The target is a STAS domain-containing protein from Pseudonocardiaceae.

Target sequence (residues written without a prefix): MSAPRELSLTWTSPAPDVVTVAPDGDLDYATSDALADAVAALLDERPGIRELRIDCAGIEYCDSYGLSSLLMVRRRTHAAGVVLHLNNRSGALERLLRVTSTLEHLTGAGGSAREQKLDT

Starting antibody Fv (heavy chain H: and light chain L:, each numbered sequentially): VH: QVQLVQSGAEVKKPGSSVKVSCKASGGTSSGGIISWVRQAPGQGLEYLGYIFRKDDFPNYNEKFKGRVTITADKSTSTAYMELSSLRSEDTAVYYCARLEFDMRTLDAALDVWGQGTMVTVSS VL: DVVMTQSPLSLPVTLGQPASISCRSSQSLVGSKGTNRLNWFQQRPGQSPRRLIYKASKRDSGVPDRFSGSGSGTDFTLKISRVEAEDVGVYYCMQDIGFPFTFGQGTKLEIK

Predicted structure:
Amino acid sequence: MSAPRELSLTWTSPAPDVVTVAPDGDLDYATSDALADAVAALLDERPGIRELRIDCAGIEYCDSYGLSSLLMVRRRTHAAGVVLHLNNRSGALERLLRVTSTLEHLTGAGGSAREQKLDT
Amino acid sequence: QVQLVQSGAEVKKPGSSVKVSCKASGGTSSGGIISWVRQAPGQGLEYLGYIFRKDDFPNYNEKFKGRVTITADKSTSTAYMELSSLRSEDTAVYYCARLEFDMRTLDAALDVWGQGTMVTVSS
Amino acid sequence: DVVMTQSPLSLPVTLGQPASISCRSSQSLVGSKGTNRLNWFQQRPGQSPRRLIYKASKRDSGVPDRFSGSGSGTDFTLKISRVEAEDVGVYYCMQDIGFPFTFGQGTKLEIK
């Protein structure tokens, strides 16, 4: 087994009330708690944030445990009144979210029924 | 090595409810997704819904909207399916199954199944 | 919902002969990566279902090589090259292109 990529988190704050986190690597059993725990700590430390952006471009792998971590992030940001964005989703991640019917829940907008009809 | 063990058979009257349990043991049973699928006698398989157990996030087949409730108890590694307003056509074997997938394969496997729970609805 | 239609629904086969089961979907099962989101399950009498094939053509672990899947888009086939006594049961196709995941009606394979 090749050495799997560890998960690293890069944080930026493009505005005083906006935080971006860029996970880089794999969201799986070994790493997924790290993202959810870091978000929980952020929300506790900065109660004034209004928006959390996850830059998904560096997510190379995500399984059911990784998706569970994203669901936990959504639960915590929603409870805190923080708007969550999953920006720069890869085609593979997008597909996973659609197959599992979690896209609308995680993004707040999801694919509209109108858009689904047009595609079919 | 994950095993799913379900509660025993039930006989119910129309209009009542049934709650079937599915206990996961072995492997990493604290996360993941448990699905519920049923099979009426002499009929095919029908997907009811699933739950992300760690997040207590269920998703339901719209056909059963308002009648099915899927829950989980992380402390006991047990998922539950409750079906209300039972009718005779709800007589079936109810299975739980582990749903696995990942971003690379996009394979929504039902790779581990419980033994099934017979629910009989009769007057 | 995606409707899955199997044929035949009953398939009597002579031991040692090939068998072929067809599955048709109401919409394309080709995902965004070009993979066919189609699974085949076997349910032996008195047992829980067991997955045989995923991605239309890939055998699951421990599945004998006499089982093969083929097809693309909306039309899929499960083949058994030489039917053995242990192959008796009901076979289901299932789509995983989107929730709810749906099954065909089943094909009962019998030894005649």

All structures and binding effects here are computed with a model, not measured.

## Step 1: L:p.Gly98Met

L:Gly98, in CDR-L3, only grazes the target's Val99. With L:p.Gly98Met, predicted binding weakens. The variant cannot be placed reliably on the target, so there are no contacts to explain the result. The loop may need glycine's small size or flexibility, and glycine stays.

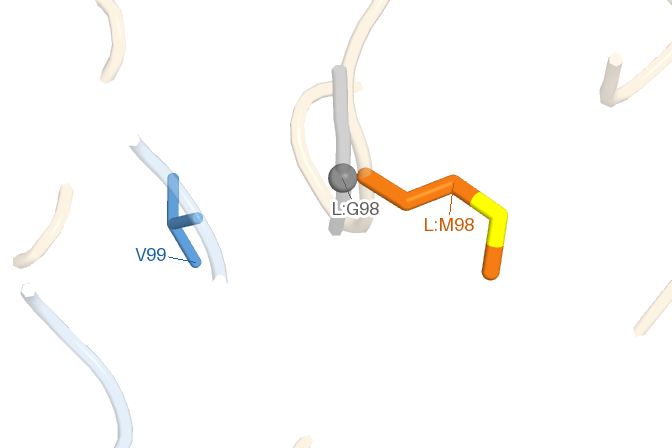
L:p.Gly98Met beside target Val99, with the old residue in gray, the new one in orange and the target in blue. The close-ups each come from a single predicted structure, whose polar contacts are dashed; only those that persist from model to model count as bonds in the text.

## Step 2: H:p.Asp55Val

H:Asp55, in CDR-H2, lies against Ser68 and Leu71, hydrogen bonding to Ser68 and, through its backbone, to Arg75. One would expect the valine variant to bind far more tightly than the starting design.

Valine gives up the Ser68 hydrogen bond, keeps the other contacts and adds Met72. The likely reason is that Leu71 and Met72 form a greasy helical surface, where burying a carboxylate is costly and a compact hydrocarbon fits well. This becomes the best design so far.

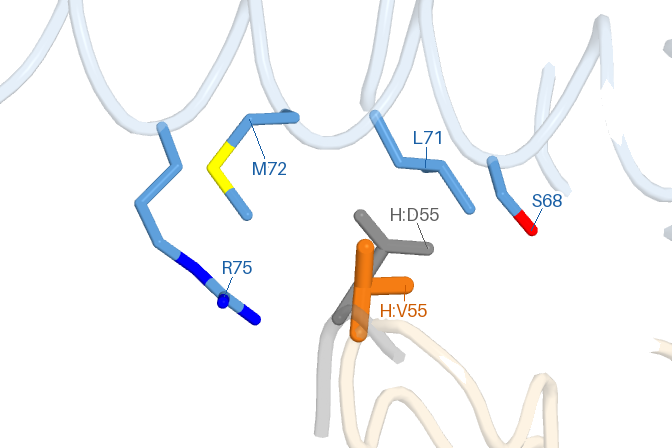
H:p.Asp55Val with target Ser68, Leu71, Met72 and Arg75.

## Step 3: L:p.Ile97Tyr

L:Ile97, in CDR-L3, makes a backbone hydrogen bond to Arg95. After the change to tyrosine, modelled binding remains comparable. The same bond forms, presumably because a main-chain contact depends little on the side chain. Isoleucine is retained.

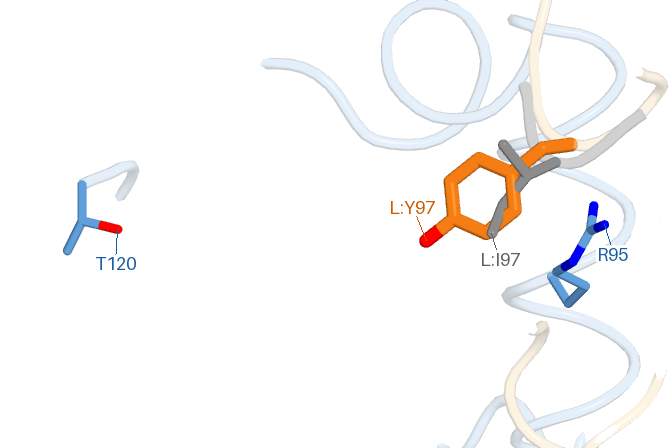
L:p.Ile97Tyr with target Arg95 and Thr120.

## Step 4: H:p.Phe101Tyr

H:Phe101, in CDR-H3, rests on Leu96, Val99 and Thr100. With tyrosine here, predicted binding holds steady.

Tyrosine keeps Val99 and Thr100 and gains a main-chain hydrogen bond with Ser64, but loses Leu96. Elsewhere, H:Asn59 loses its bond to the Thr100 backbone and L:Phe101 comes off Val99. The gain and losses may cancel, and the change is not kept.

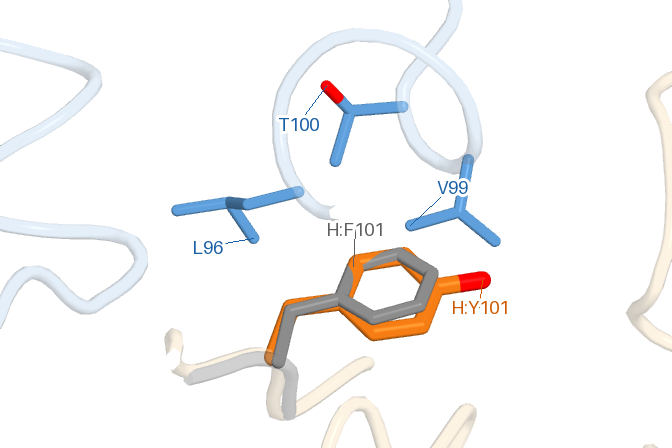
H:p.Phe101Tyr with target Leu96, Val99 and Thr100.

## Step 5: L:p.Ile97Lys

This step returns to L:Ile97 and its backbone bond to Arg95. The lysine variant is expected to bind about as tightly as the best design so far. The bond again survives, so branched, aromatic and charged residues all support it, suggesting that this side chain matters little. Isoleucine stays.

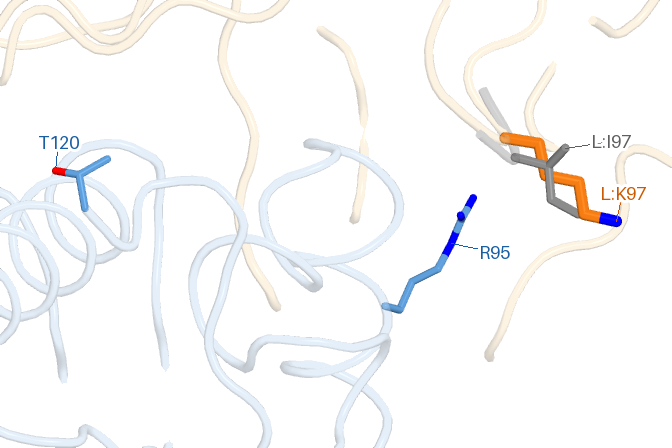
L:p.Ile97Lys with target Arg95 and Thr120.

## Step 6: H:p.Lys54Gly

H:Lys54, in CDR-H2, forms a salt bridge with Asp33. After the change to glycine, computed binding deteriorates. Glycine makes no lasting contact with the target. Losing the charge pair is the simplest explanation, although a more flexible loop could add to the cost. Lysine is retained.

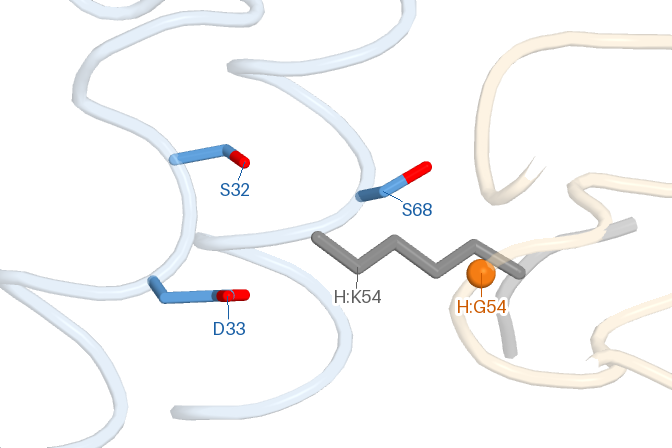
H:p.Lys54Gly with target Ser32, Asp33 and Ser68.

## Step 7: H:p.Phe57Tyr

H:Phe57, also in CDR-H2, sits against Leu71 and His105. With H:p.Phe57Tyr, modelled binding is essentially unchanged. Tyrosine touches the same residues, so the ring probably does the work while the hydroxyl adds little. Phenylalanine stays.

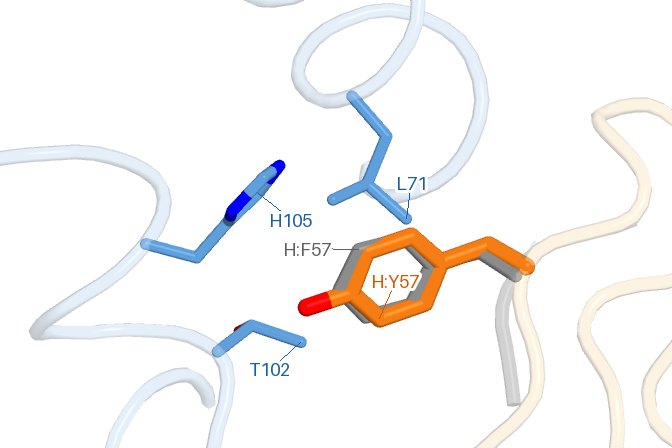
H:p.Phe57Tyr with target Leu71, Thr102 and His105.

## Step 8: L:p.Phe101Asp

L:Phe101, in CDR-L3, leans on Val99. One would expect the aspartate variant to bind far more weakly than the best design so far.

Aspartate finds no stable partner on the target, and the bond from H:Asn59 to the Thr100 backbone disappears too. A short, charged side chain is a poor match for valine, and removing the ring may also unsettle the neighboring heavy chain. The change is dropped.

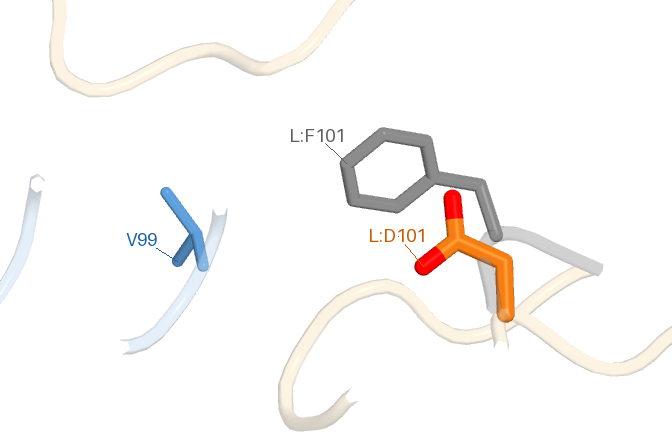
L:p.Phe101Asp with target Val99.

## Step 9: H:p.Lys54Tyr, H:p.Val55Asp and L:p.Ser28Leu

H:Lys54 pairs with Asp33, while H:Val55 covers Ser68, Leu71 and Met72 and bonds to Arg75 through its backbone. L:Ser28, in CDR-L1, has no consistent target contact. After the three changes, predicted binding deteriorates sharply.

The modelled complex is too uncertain to read new contacts from. Removing the lysine and restoring the aspartate both look costly given steps 6 and 2, but their shares, and that of L:Leu28, cannot be separated. None is kept.

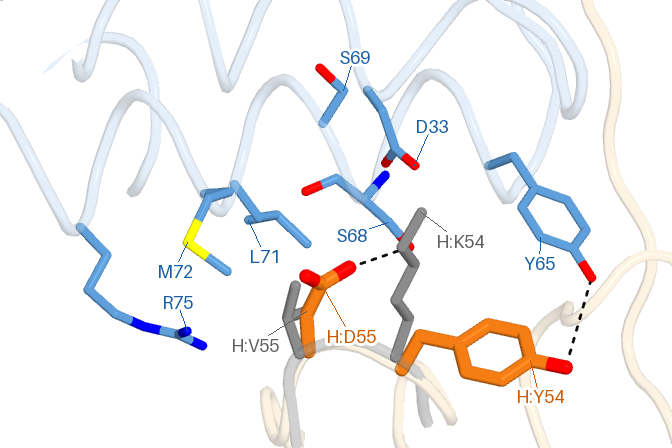
H:p.Lys54Tyr and H:p.Val55Asp with target residues including Asp33, Ser68, Leu71, Met72 and Arg75.

## Step 10: H:p.Thr28Val

H:Thr28, in CDR-H1, only brushes Tyr65 in the best design so far. With valine in its place, computed binding holds steady. Valine settles against Tyr29, but swapping a hydroxyl for a methyl apparently buys little here. Threonine stays.

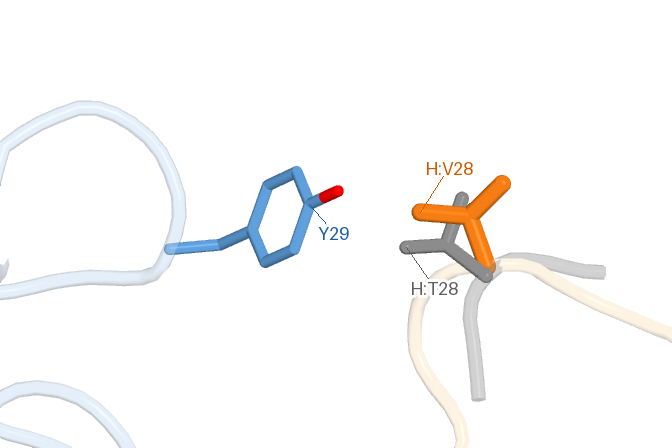
H:p.Thr28Val with target Tyr29.

## Step 11: H:p.Gly31Arg, H:p.Phe57Leu and L:p.Phe99Tyr

H:Gly31, in CDR-H1, skims Tyr65, and H:Phe57 contacts Leu71 and His105. L:Phe99, in CDR-L3, lightly touches Val99 and Ser101. This variant is expected to bind more weakly than the best design so far.

H:Arg31 lies against Tyr29 and Tyr65 and hydrogen bonds to the Tyr29 backbone. H:Leu57 keeps both partners and L:Tyr99 rests on Ser101, but H:Val55 loses Ser68. The contacts do not clearly explain the decline, and no single change can be blamed. All three are discarded.

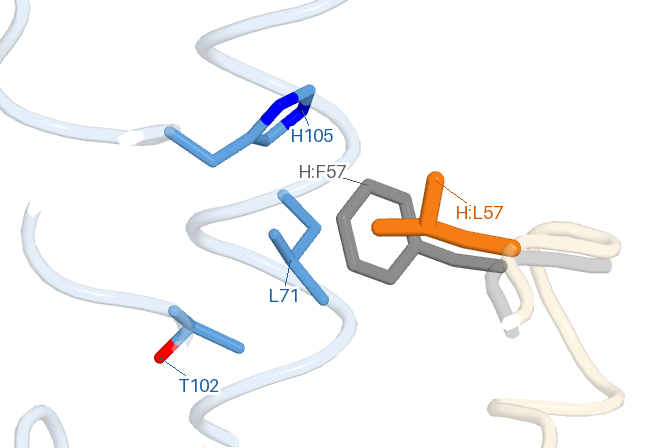
H:p.Phe57Leu with target Leu71, Thr102 and His105.

## Step 12: H:p.Gly32Arg, H:p.Asn59Val and H:p.Phe101Ser

H:Gly32, in CDR-H1, just reaches Ser64 and Tyr65. H:Asn59, in CDR-H2, bonds to the Thr100 backbone, and H:Phe101 covers Leu96, Val99 and Thr100. After these changes, modelled binding deteriorates.

H:Arg32 meets Tyr65, but H:Val59 and H:Ser101 make only glancing contacts. Valine's side chain cannot hydrogen bond and serine offers little nonpolar surface, so either could contribute, as could the bulk of arginine. The set is not carried forward.

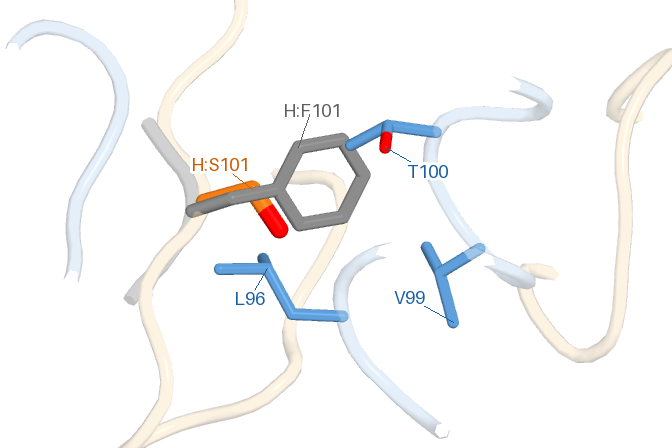
H:p.Phe101Ser with target Leu96, Val99 and Thr100.

## Step 13: H:p.Phe101Leu, H:p.Leu106Ala and L:p.Gly31Asp

In CDR-H3, H:Phe101 contacts Leu96, Val99 and Thr100, and H:Leu106 lies on Arg95 and Leu96. L:Gly31, in CDR-L1, has no regular target partner. With all three changes, predicted binding improves.

H:Leu101 keeps Thr100 and makes a main-chain hydrogen bond with Ser64. H:Ala106 hardly reaches Arg95, while L:Asp31 sits against that arginine and forms a salt bridge. Trimming H:Leu106 may give Arg95 room to meet an acidic partner, though no change is tested alone. Together they give the new best design so far.

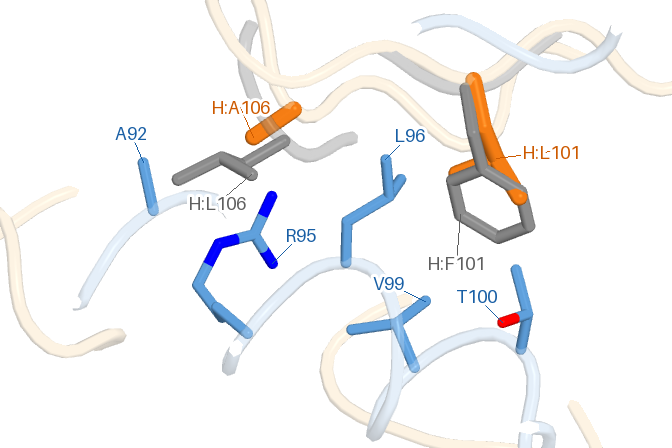
H:p.Phe101Leu and H:p.Leu106Ala with target Ala92, Arg95, Leu96, Val99 and Thr100.

## Step 14: L:p.Arg37Tyr

L:Arg37, in CDR-L1, holds its positive charge close to that of the target's Arg95. One would expect the tyrosine variant to bind more tightly than the best design so far.

Tyrosine lies against Arg95, whose salt bridge moves from L:Asp31 to L:Asp96. The gain probably comes from removing the repulsion while offering the arginine a neutral ring to rest on. The change is kept.

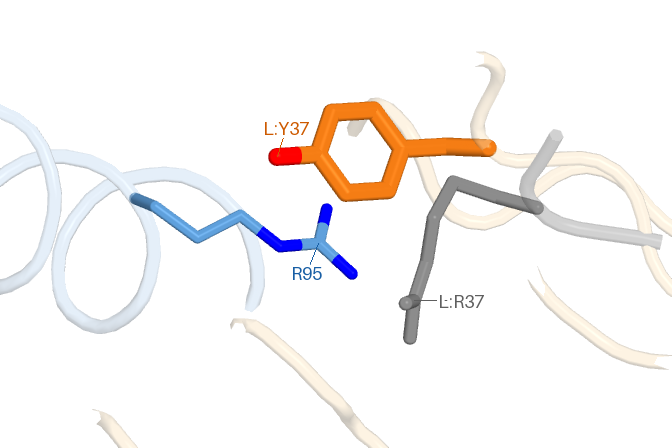
L:p.Arg37Tyr with target Arg95.

## Step 15: L:p.Phe99Tyr

L:Phe99 now rests on Ser101. After the change to tyrosine, this time on its own, computed binding remains comparable. Tyrosine reaches Thr100 as well as Ser101, while H:Thr28 loses a contact with Tyr29. These small shifts may offset each other, and phenylalanine stays.

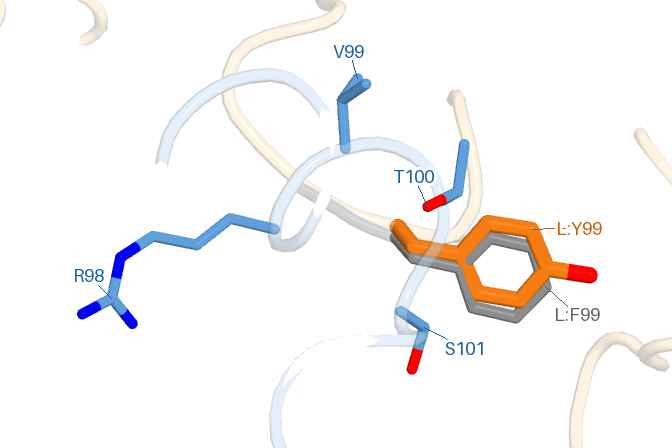
L:p.Phe99Tyr with target Arg98, Val99, Thr100 and Ser101.

## What the predictions favor

The best design overall comes from step 14 and is predicted to bind far better than the start, with a confidently modelled interface. It carries H:p.Asp55Val, H:p.Phe101Leu, H:p.Leu106Ala, L:p.Gly31Asp and L:p.Arg37Tyr.

Its sequence: VH: QVQLVQSGAEVKKPGSSVKVSCKASGGTSSGGIISWVRQAPGQGLEYLGYIFRKVDFPNYNEKFKGRVTITADKSTSTAYMELSSLRSEDTAVYYCARLELDMRTADAALDVWGQGTMVTVSS VL: DVVMTQSPLSLPVTLGQPASISCRSSQSLVDSKGTNYLNWFQQRPGQSPRRLIYKASKRDSGVPDRFSGSGSGTDFTLKISRVEAEDVGVYYCMQDIGFPFTFGQGTKLEIK

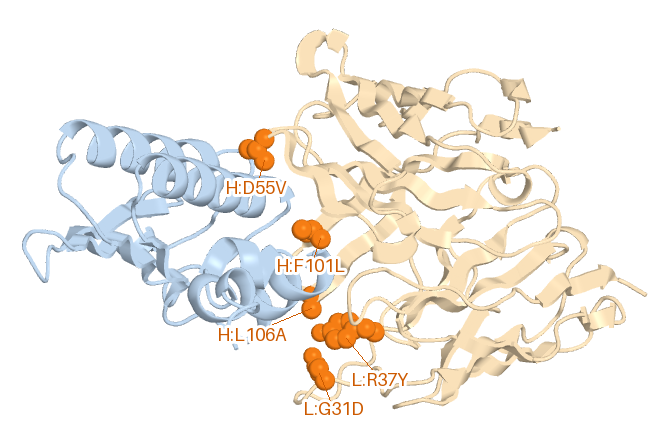
The whole final complex, with the target in pale blue, the binder in pale orange and the side chains that differ from the start as orange spheres.

The predictions favor nonpolar side chains on the target's hydrophobic helical patches: a compact H:Val55 against Leu71 and Met72, and the ring of L:Phe101 against Val99. Aspartate at either position carries a large predicted penalty. Phenylalanine and tyrosine serve about equally at H:57 and H:101, and leucine at H:101 is part of a favorable combination.

Around those patches, the model prefers matched charges. Asp33 is best paired with H:Lys54, and Arg95 with a neutral aromatic at L:37 and an acid nearby. H:Tyr50 and H:Asn59 hydrogen bond to the Thr100 backbone, and H:Met103 nestles among Tyr61, Cys62, Leu93 and Leu96, though none of these three binder residues is tested alone.

The changes tried at H:28, L:97 and L:99 make little predicted difference on their own. The things to avoid are charge on the hydrophobic patches, a positive residue facing Arg95, loss of the Asp33 salt bridge and, more tentatively, bulk at L:Gly98.